# Designing an antibody against profilin

Target, profilin: MADGTCQDVAIVGYKDSPSIWAAVPGKTFANITPAEVGVLVGKDRSSFFVNGLTLGGQKCSVIRDSLLQDGEFCMDLPPTFNVTVTKTDKTLVLLMGKEGVHGDLINKKYYEMASHLRRSQY

Starting antibody Fv, numbered sequentially along each chain: VH: QVQLQQSGPEVVKPGASVKMSCKASGYTSTLYFDHWVRQKPGQGLDWIGYIFDLVDLEDYDEKFKGKATLTSDTSTSTAYMELSSLRSEDTAVYYCARQEFSLQKPSGMSYWGQGTLVTVSS VL: DIVMTQSPDSLAVSLGERVTMNCKSSQSLFLNIFGRNALAWYQQKPGQSPKLLIYWSDTLASGVPDRFSGSGSGTDFTLTISSVQAEDVAVYYCQQERYGITFGGGTKLEIK

Predicted complex (target, then binder):
Amino acid sequence: MADGTCQDVAIVGYKDSPSIWAAVPGKTFANITPAEVGVLVGKDRSSFFVNGLTLGGQKCSVIRDSLLQDGEFCMDLPPTFNVTVTKTDKTLVLLMGKEGVHGDLINKKYYEMASHLRRSQY
Amino acid sequence: QVQLQQSGPEVVKPGASVKMSCKASGYTSTLYFDHWVRQKPGQGLDWIGYIFDLVDLEDYDEKFKGKATLTSDTSTSTAYMELSSLRSEDTAVYYCARQEFSLQKPSGMSYWGQGTLVTVSS
Amino acid sequence: DIVMTQSPDSLAVSLGERVTMNCKSSQSLFLNIFGRNALAWYQQKPGQSPKLLIYWSDTLASGVPDRFSGSGSGTDFTLTISSVQAEDVAVYYCQQERYGITFGGGTKLEIK
Repeated sequence: MADGTCQDVAIVGYKDSPSIWAAVPGKTFANITPAEVGVLVGKDRSSFFVNGLTLGGQKCSVIRDSLLQDGEFCMDLPPTFNVTVTKTDKTLVLLMGKEGVHGDLINKKYYEMASHLRRSQY
Repeated sequence: QVQLQQSGPEVVKPGASVKMSCKASGYTSTLYFDHWVRQKPGQGLDWIGYIFDLVDLEDYDEKFKGKATLTSDTSTSTAYMELSSLRSEDTAVYYCARQEFSLQKPSGMSYWGQGTLVTVSS
Repeated sequence: DIVMTQSPDSLAVSLGERVTMNCKSSQSLFLNIFGRNALAWYQQKPGQSPKLLIYWSDTLASGVPDRFSGSGSGTDFTLTISSVQAEDVAVYYCQQERYGITFGGGTKLEIK
């Protein structure tokens, strides 16, 4: 497939002491900080709609938060990159789409990857 | 033991394209990046790009965008690189290398193919 | 773009000598959440493919003799061979993976 769908992916542990379990070398998510993970999984579910948040130092605008309900979280990273965050029992799975890729297609790639993650015992 | 077997050498004329392959055997993980690296005669290692087919993710060094196209077939554990519009300065050995997607396992390009020599001559 | 500079370009030593070689990056390779540097070292013996020696600046890859070690942090890194053997004749490359992927220019090791 010549044009691809995603440009970045990471698997981040969020319990106790945040850590990166897997990341694409040399991309934004490899630079995620413990503080940034704390914002994603924190109890304050409203401030980031007003102030945004950062991932790897990059400013993001929050679109939808269902992380604590359905395990899903969606945001945009300028100029047009959609970022989805999906929560598992132990991890957050982050996917960033290429320019202009719709969030529905990114979610489809998540489900494909989640199947492989379960088989690899993540 | 994991082994990466690359396709045989190619001798082509300027302006031609070449597609080479890299087949992995003995690898049990489904979470990996396949990298490609160029080494011109007597010179160092020059990263071309990588592909992570599971999430349809690929990236290239700027100087190879439009020159190299990476694809893969996960069902046969085979990665491909096509080089287009070849010129004499593209004469080099082209290596494939595989890196685990997990930072909980040994990192870096842990597995290397034997290289494919591409010779571009008039 | 990130620049990876290795020094020296080449060196020749006697068997059993201690060897150090350096790799410098134009930007810090330290990954905060992981607490590790995104720096690897590779060995390429004459006529062979590269082989991973060290990852995360200081972690020895499986099957690599313990006479090899890596050190450094941030922008300055060192590969050390405590007692050079004949089979260590190779070119050694550092490689960063924090800002894309970039190899250094290499350091050629020869035996006198």

All structures and binding outcomes here are computed predictions, not laboratory measurements.

## The heavy-chain loops and their light-chain neighbours

Problem 1. Heavy-chain Leu57 in CDR-H2 lies along profilin's Cys6, Gln7 and Asp8, while heavy-chain Phe101 in CDR-H3 covers its Val9, Ile11, Ala22 and Ala23. What do L57V and F101V do?

Solution. The modelled interface deteriorates sharply, with no reliable placement of the antibody. Valine may be too short to fill either site. The starting design remains the current lead.

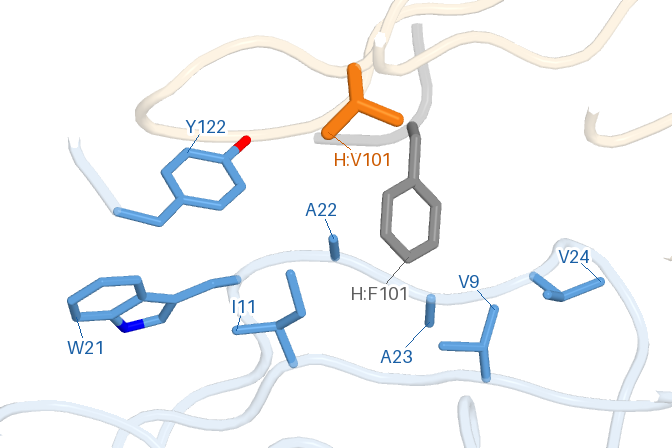
Heavy-chain F101V laid onto the earlier pose, with the old side chain gray, the new one orange and profilin residues, including Val9, Ile11 and Ala22, blue. Throughout, dashed lines are the polar contacts of just the one model drawn; the description keeps to bonds found in a majority of the models.

Problem 2. Heavy-chain Asp56 hydrogen-bonds to profilin's Thr5, heavy-chain Gln104 touches its Trp21, and light-chain Arg98 bonds to its Asn31. What follows from heavy-chain D56G and Q104H with light-chain R98Y?

Solution. The modelled interface deteriorates, and the edits are dropped. The pose is uncertain, but lost side-chain hydrogen bonds are a plausible cause.

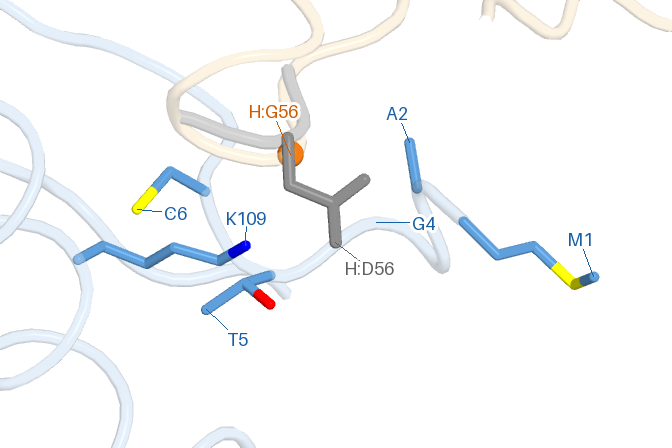
Heavy-chain D56G beside profilin's Gly4, Thr5 and Lys109.

Problem 3. Heavy-chain Asp59 forms a salt bridge with profilin's Lys27. In CDR-L3, Arg98 bonds to target Asn31 and Tyr99 grazes target Gly26. How does heavy-chain D59K fare with light-chain R98Y and Y99T?

Solution. A large deterioration leaves the modelled interface without a dependable pose, so the lead stands. Lysine may repel target Lys27, though this round does not isolate that effect.

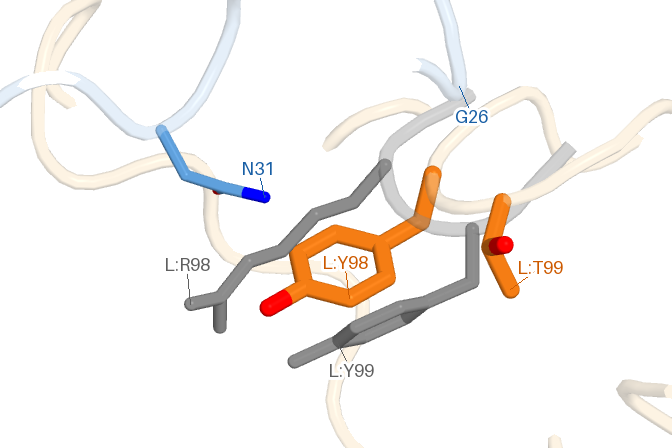
Light-chain R98Y and Y99T near profilin's Gly26 and Asn31.

Problem 4. Heavy-chain Leu103 rests on profilin's Ile20 and Trp21, bonding backbone to backbone with the latter. Light-chain Ile33 touches target residues 18–20 and 32–34. What happens with heavy-chain L103P and light-chain I33L?

Solution. The modelled interface deteriorates greatly, and neither edit is kept. No clear pose emerges; proline may distort CDR-H3, and leucine's different branching may disturb CDR-L1 packing.

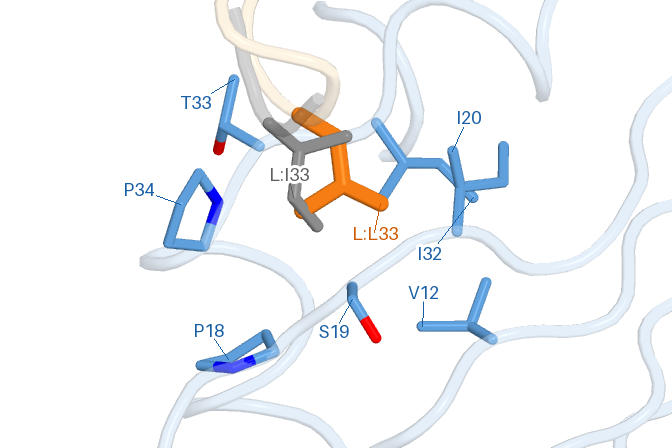
Light-chain I33L among profilin's Pro18, Ile20, Ile32 and Pro34.

Problem 5. Heavy-chain Phe101 and Leu103 together cover nonpolar strand residues of profilin, including Ile11, Ile20 and Trp21. What comes of F101W and L103E?

Solution. Both are discarded, as the modelled interface deteriorates severely. Their contacts cannot be assigned, but tryptophan may crowd the site, and burying glutamate's charge is likely costly.

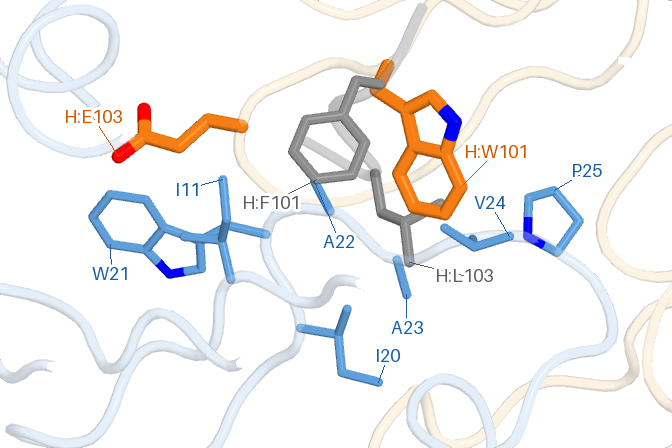
Heavy-chain F101W and L103E with profilin's Ile11 and Ile20 through Pro25.

## The rim and the strand face

Problem 6. Heavy-chain Thr30 in CDR-H1 only brushes profilin's His116 and Ser120, as light-chain Leu31 does its Ala30 and Asn31. What do heavy-chain T30R and light-chain L31Y bring?

Solution. The modelled interface improves, and this becomes the current lead. Arg30 lies against target His116 and Tyr31 against target Ala30. Light-chain Arg98 gains a backbone bond to target Gly26, although some heavy-chain packing is lost. The longer side chains probably bridge gaps at the rim, but neither can be credited alone.

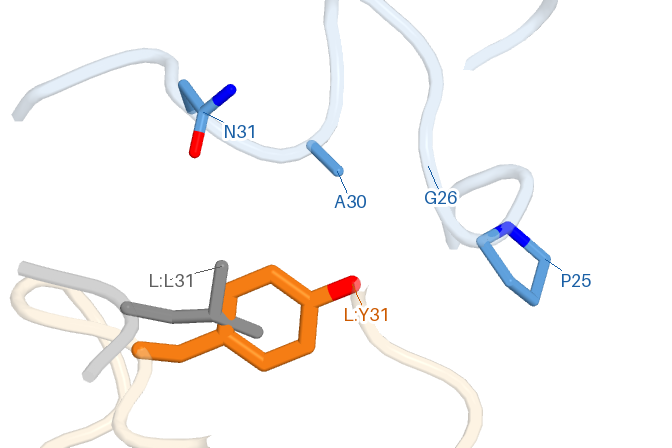
Light-chain L31Y beside profilin's Gly26, Ala30 and Asn31.

Problem 7. Heavy-chain Phe52 and Phe101 both contact profilin's Val9, and Phe101 now reaches its Met113 too. How do F52L and F101L fare?

Solution. The modelled interface deteriorates steeply, yielding no trustworthy pose, and the lead is unchanged. Leucine is also hydrophobic, which suggests that ring size and shape matter here.

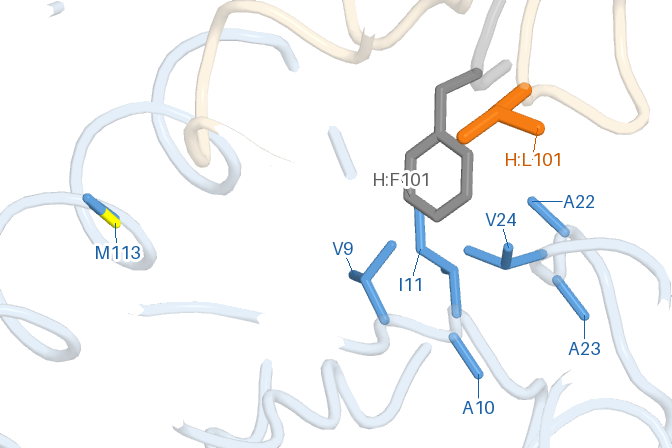
Heavy-chain F101L among profilin's Val9, Ile11, Ala23 and Met113.

Problem 8. Heavy-chain Asp56 bonds to profilin's Thr5, while heavy-chain Leu103 now touches its Ile11, Trp21, Leu117 and Tyr122. What happens when D56G and L103P are paired?

Solution. The pair is rejected because the modelled interface deteriorates. Gly56 merely skims target Ala2 and Asp3, and Pro103 retains only target Trp21 and Tyr122. The salt bridge to target Lys27 also goes, as does some heavy-chain Phe101 packing, suggesting that both loops sit less snugly.

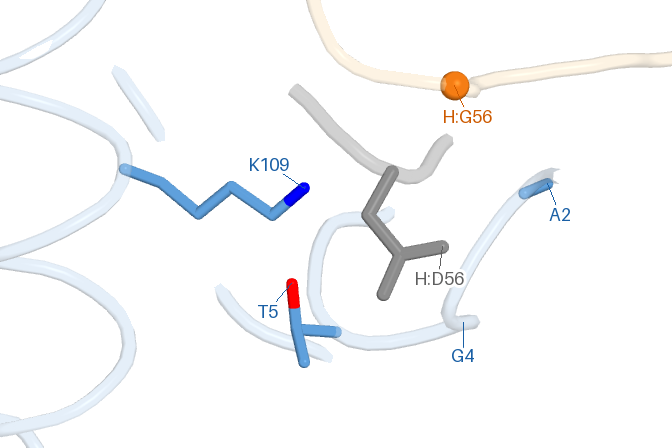
Heavy-chain D56G near profilin's Ala2, Gly4, Thr5 and Lys109.

Problem 9. Heavy-chain Leu54 touches Met113 on a profilin helix, and light-chain Tyr99 grazes target Gly26. What results from heavy-chain L54F and light-chain Y99K?

Solution. The modelled interface deteriorates sharply, so the lead holds. Yet Phe54 reaches target Glu112, Met113 and His116, Lys99 still grazes Gly26, and light-chain Arg98 gains a bond to target Asn31. These contacts do not explain the result.

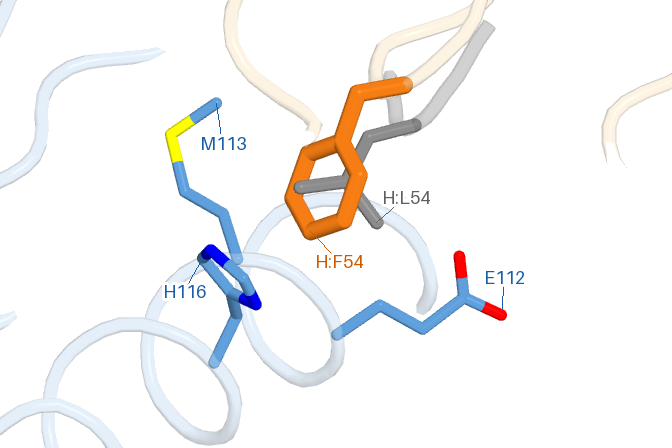
Heavy-chain L54F against profilin's Glu112, Met113 and His116.

## Profilin's N-terminal segment and the region around Pro25

Problem 10. Heavy-chain Glu58 scarcely meets profilin's Ala2, Asp3 and Gly4, and light-chain Ile33 now rests on its Ile20. What do heavy-chain E58M and light-chain I33N do?

Solution. Both enter the current lead, as the modelled interface improves. Met58 settles against target residues 2–4, while Asn33 hydrogen-bonds to the backbone of target Asn31 and Ile32. Removing a negative charge near target Asp3 may help, as may giving exposed backbone an amide partner.

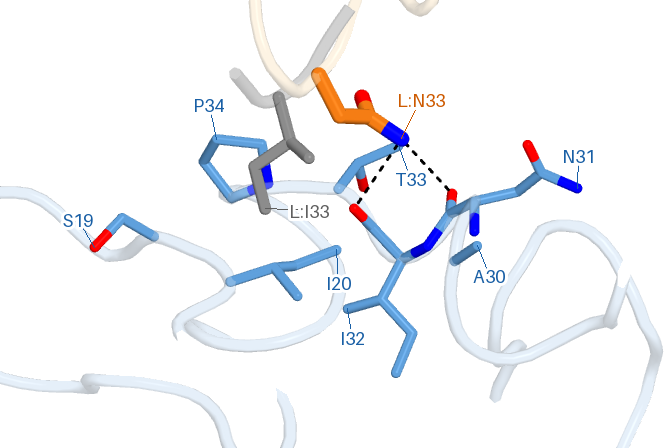
Light-chain I33N near profilin's Ile20, Asn31, Ile32 and Thr33.

Problem 11. Heavy-chain Asp56 bonds to profilin's Thr5 and Cys6 and touches its Lys109; heavy-chain Gln104 lies on its Trp21. What follows from D56S and Q104F?

Solution. The modelled interface deteriorates, and the lead stays. Ser56 keeps the backbone pairing but loses the side-chain bonds to target Thr5 and the Lys109 contact. Phe104 adds target Tyr122, apparently too little to offset these losses and reduced packing elsewhere.

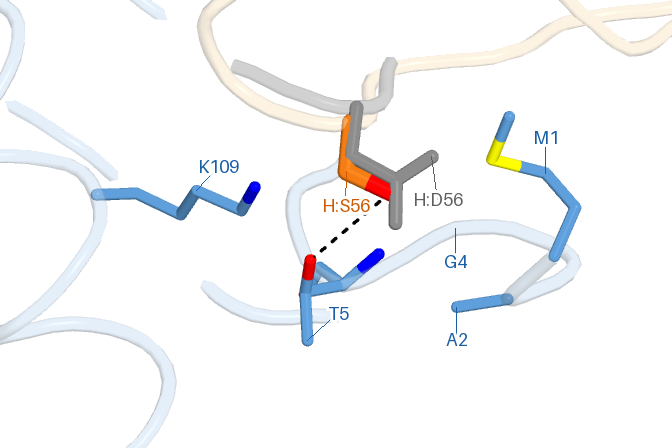
Heavy-chain D56S beside profilin's Gly4, Thr5 and Lys109.

Problem 12. Heavy-chain Phe52 touches profilin's Val9. Light-chain Tyr31 and Glu97 both bond to its Gly26 backbone, touching its Ala30 and Pro25 respectively. How does heavy-chain F52L fare with light-chain Y31K and E97D?

Solution. None is carried forward, since the modelled interface deteriorates. Leu52 hardly reaches target Val9 and Val24, and Lys31 and Asp97 make no lasting contact with profilin. Any of these losses could be responsible.

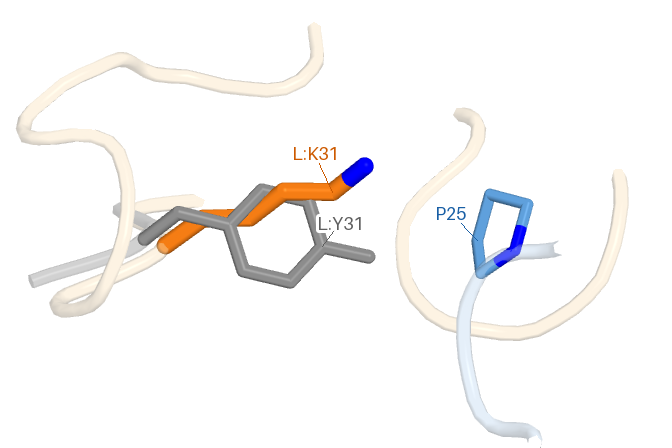
Light-chain Y31K near profilin's Pro25, with the old binder laid onto the new pose.

Problem 13. Heavy-chain Val55 nestles against profilin's Leu95 and Met113, while light-chain Arg98 now only skims its Gly26 and Asn31. What comes of heavy-chain V55W and light-chain R98T?

Solution. The modelled interface deteriorates greatly, and the lead is retained. No pose is convincing, but tryptophan may be too bulky for the space between strand and helix.

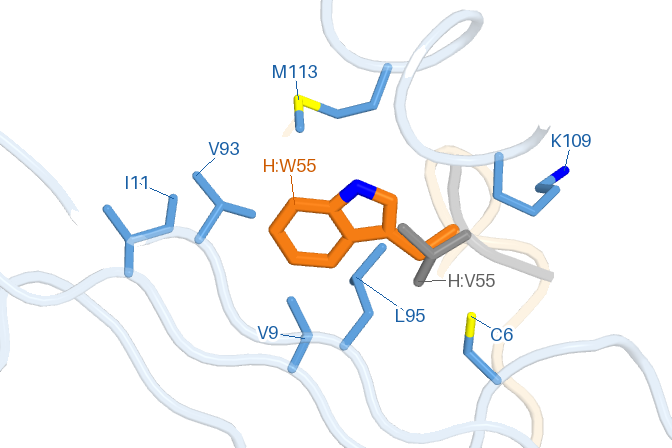
Heavy-chain V55W among profilin's Val9, Leu95, Lys109 and Met113.

Problem 14. Heavy-chain Gln104 touches profilin's Trp21, and heavy-chain Ser107 has no consistent target contact. Light-chain Glu97 meets target Pro25 and bonds to Gly26. What happens with heavy-chain Q104H and S107W plus light-chain E97M?

Solution. The modelled interface improves, and all three join the current lead. Trp107 covers target Ala23 and Pro25, Met97 keeps Pro25 but loses the Gly26 bond, and His104 only brushes target Trp21. New nonpolar packing around Pro25 is a likely reason, though no edit is isolated.

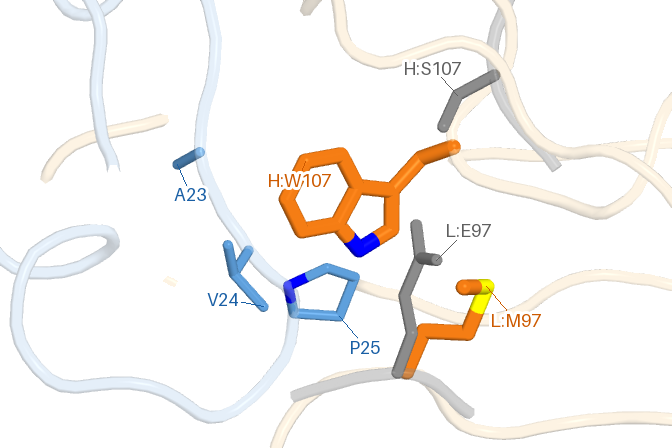
Light-chain E97M and heavy-chain S107W around profilin's Ala23, Val24 and Pro25.

## The whole interface

The best design comes from round 14, with a modelled interface far better than the starting one. It carries heavy-chain T30R, E58M, Q104H and S107W, and light-chain L31Y, I33N and E97M.

Its sequence: VH: QVQLQQSGPEVVKPGASVKMSCKASGYTSRLYFDHWVRQKPGQGLDWIGYIFDLVDLMDYDEKFKGKATLTSDTSTSTAYMELSSLRSEDTAVYYCARQEFSLHKPWGMSYWGQGTLVTVSS VL: DIVMTQSPDSLAVSLGERVTMNCKSSQSLFYNNFGRNALAWYQQKPGQSPKLLIYWSDTLASGVPDRFSGSGSGTDFTLTISSVQAEDVAVYYCQQMRYGITFGGGTKLEIK

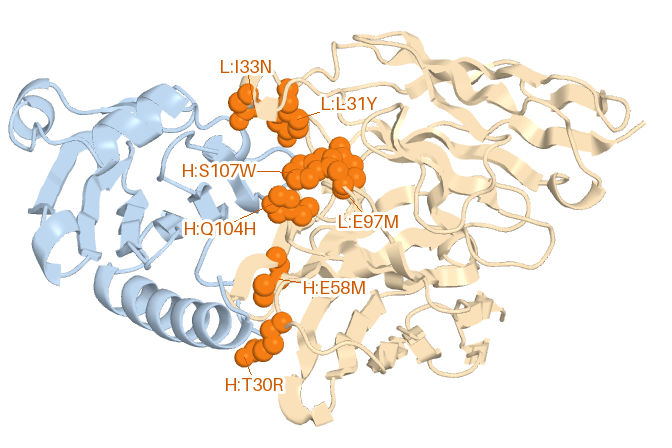
The final complex, with profilin pale blue, the antibody pale orange and side chains changed from the start as orange spheres.

The predictions favor a closely fitted hydrophobic centre: heavy-chain Phe52, Phe101 and Leu103 on profilin's strands, with Leu54 and Val55 against its Met113. Beside this, they favor heavy-chain Asp56 bonding to target Thr5, Leu57 and Met58 along the target's N-terminal segment, and Asp59 opposite target Lys27.

At the rim, they favor reach and backbone hydrogen bonding. Heavy-chain Arg30 meets target His116, heavy-chain Trp107 and light-chain Met97 cover target Pro25, and light-chain Tyr31 and Asn33 offer polar groups to profilin's backbone.

They disfavor designs that resize the central side chains, put proline or charge at heavy-chain 103, replace heavy-chain Asp56 or Asp59, or alter light-chain Arg98 or Tyr99. Because every round combines edits, these preferences for individual positions remain inferences.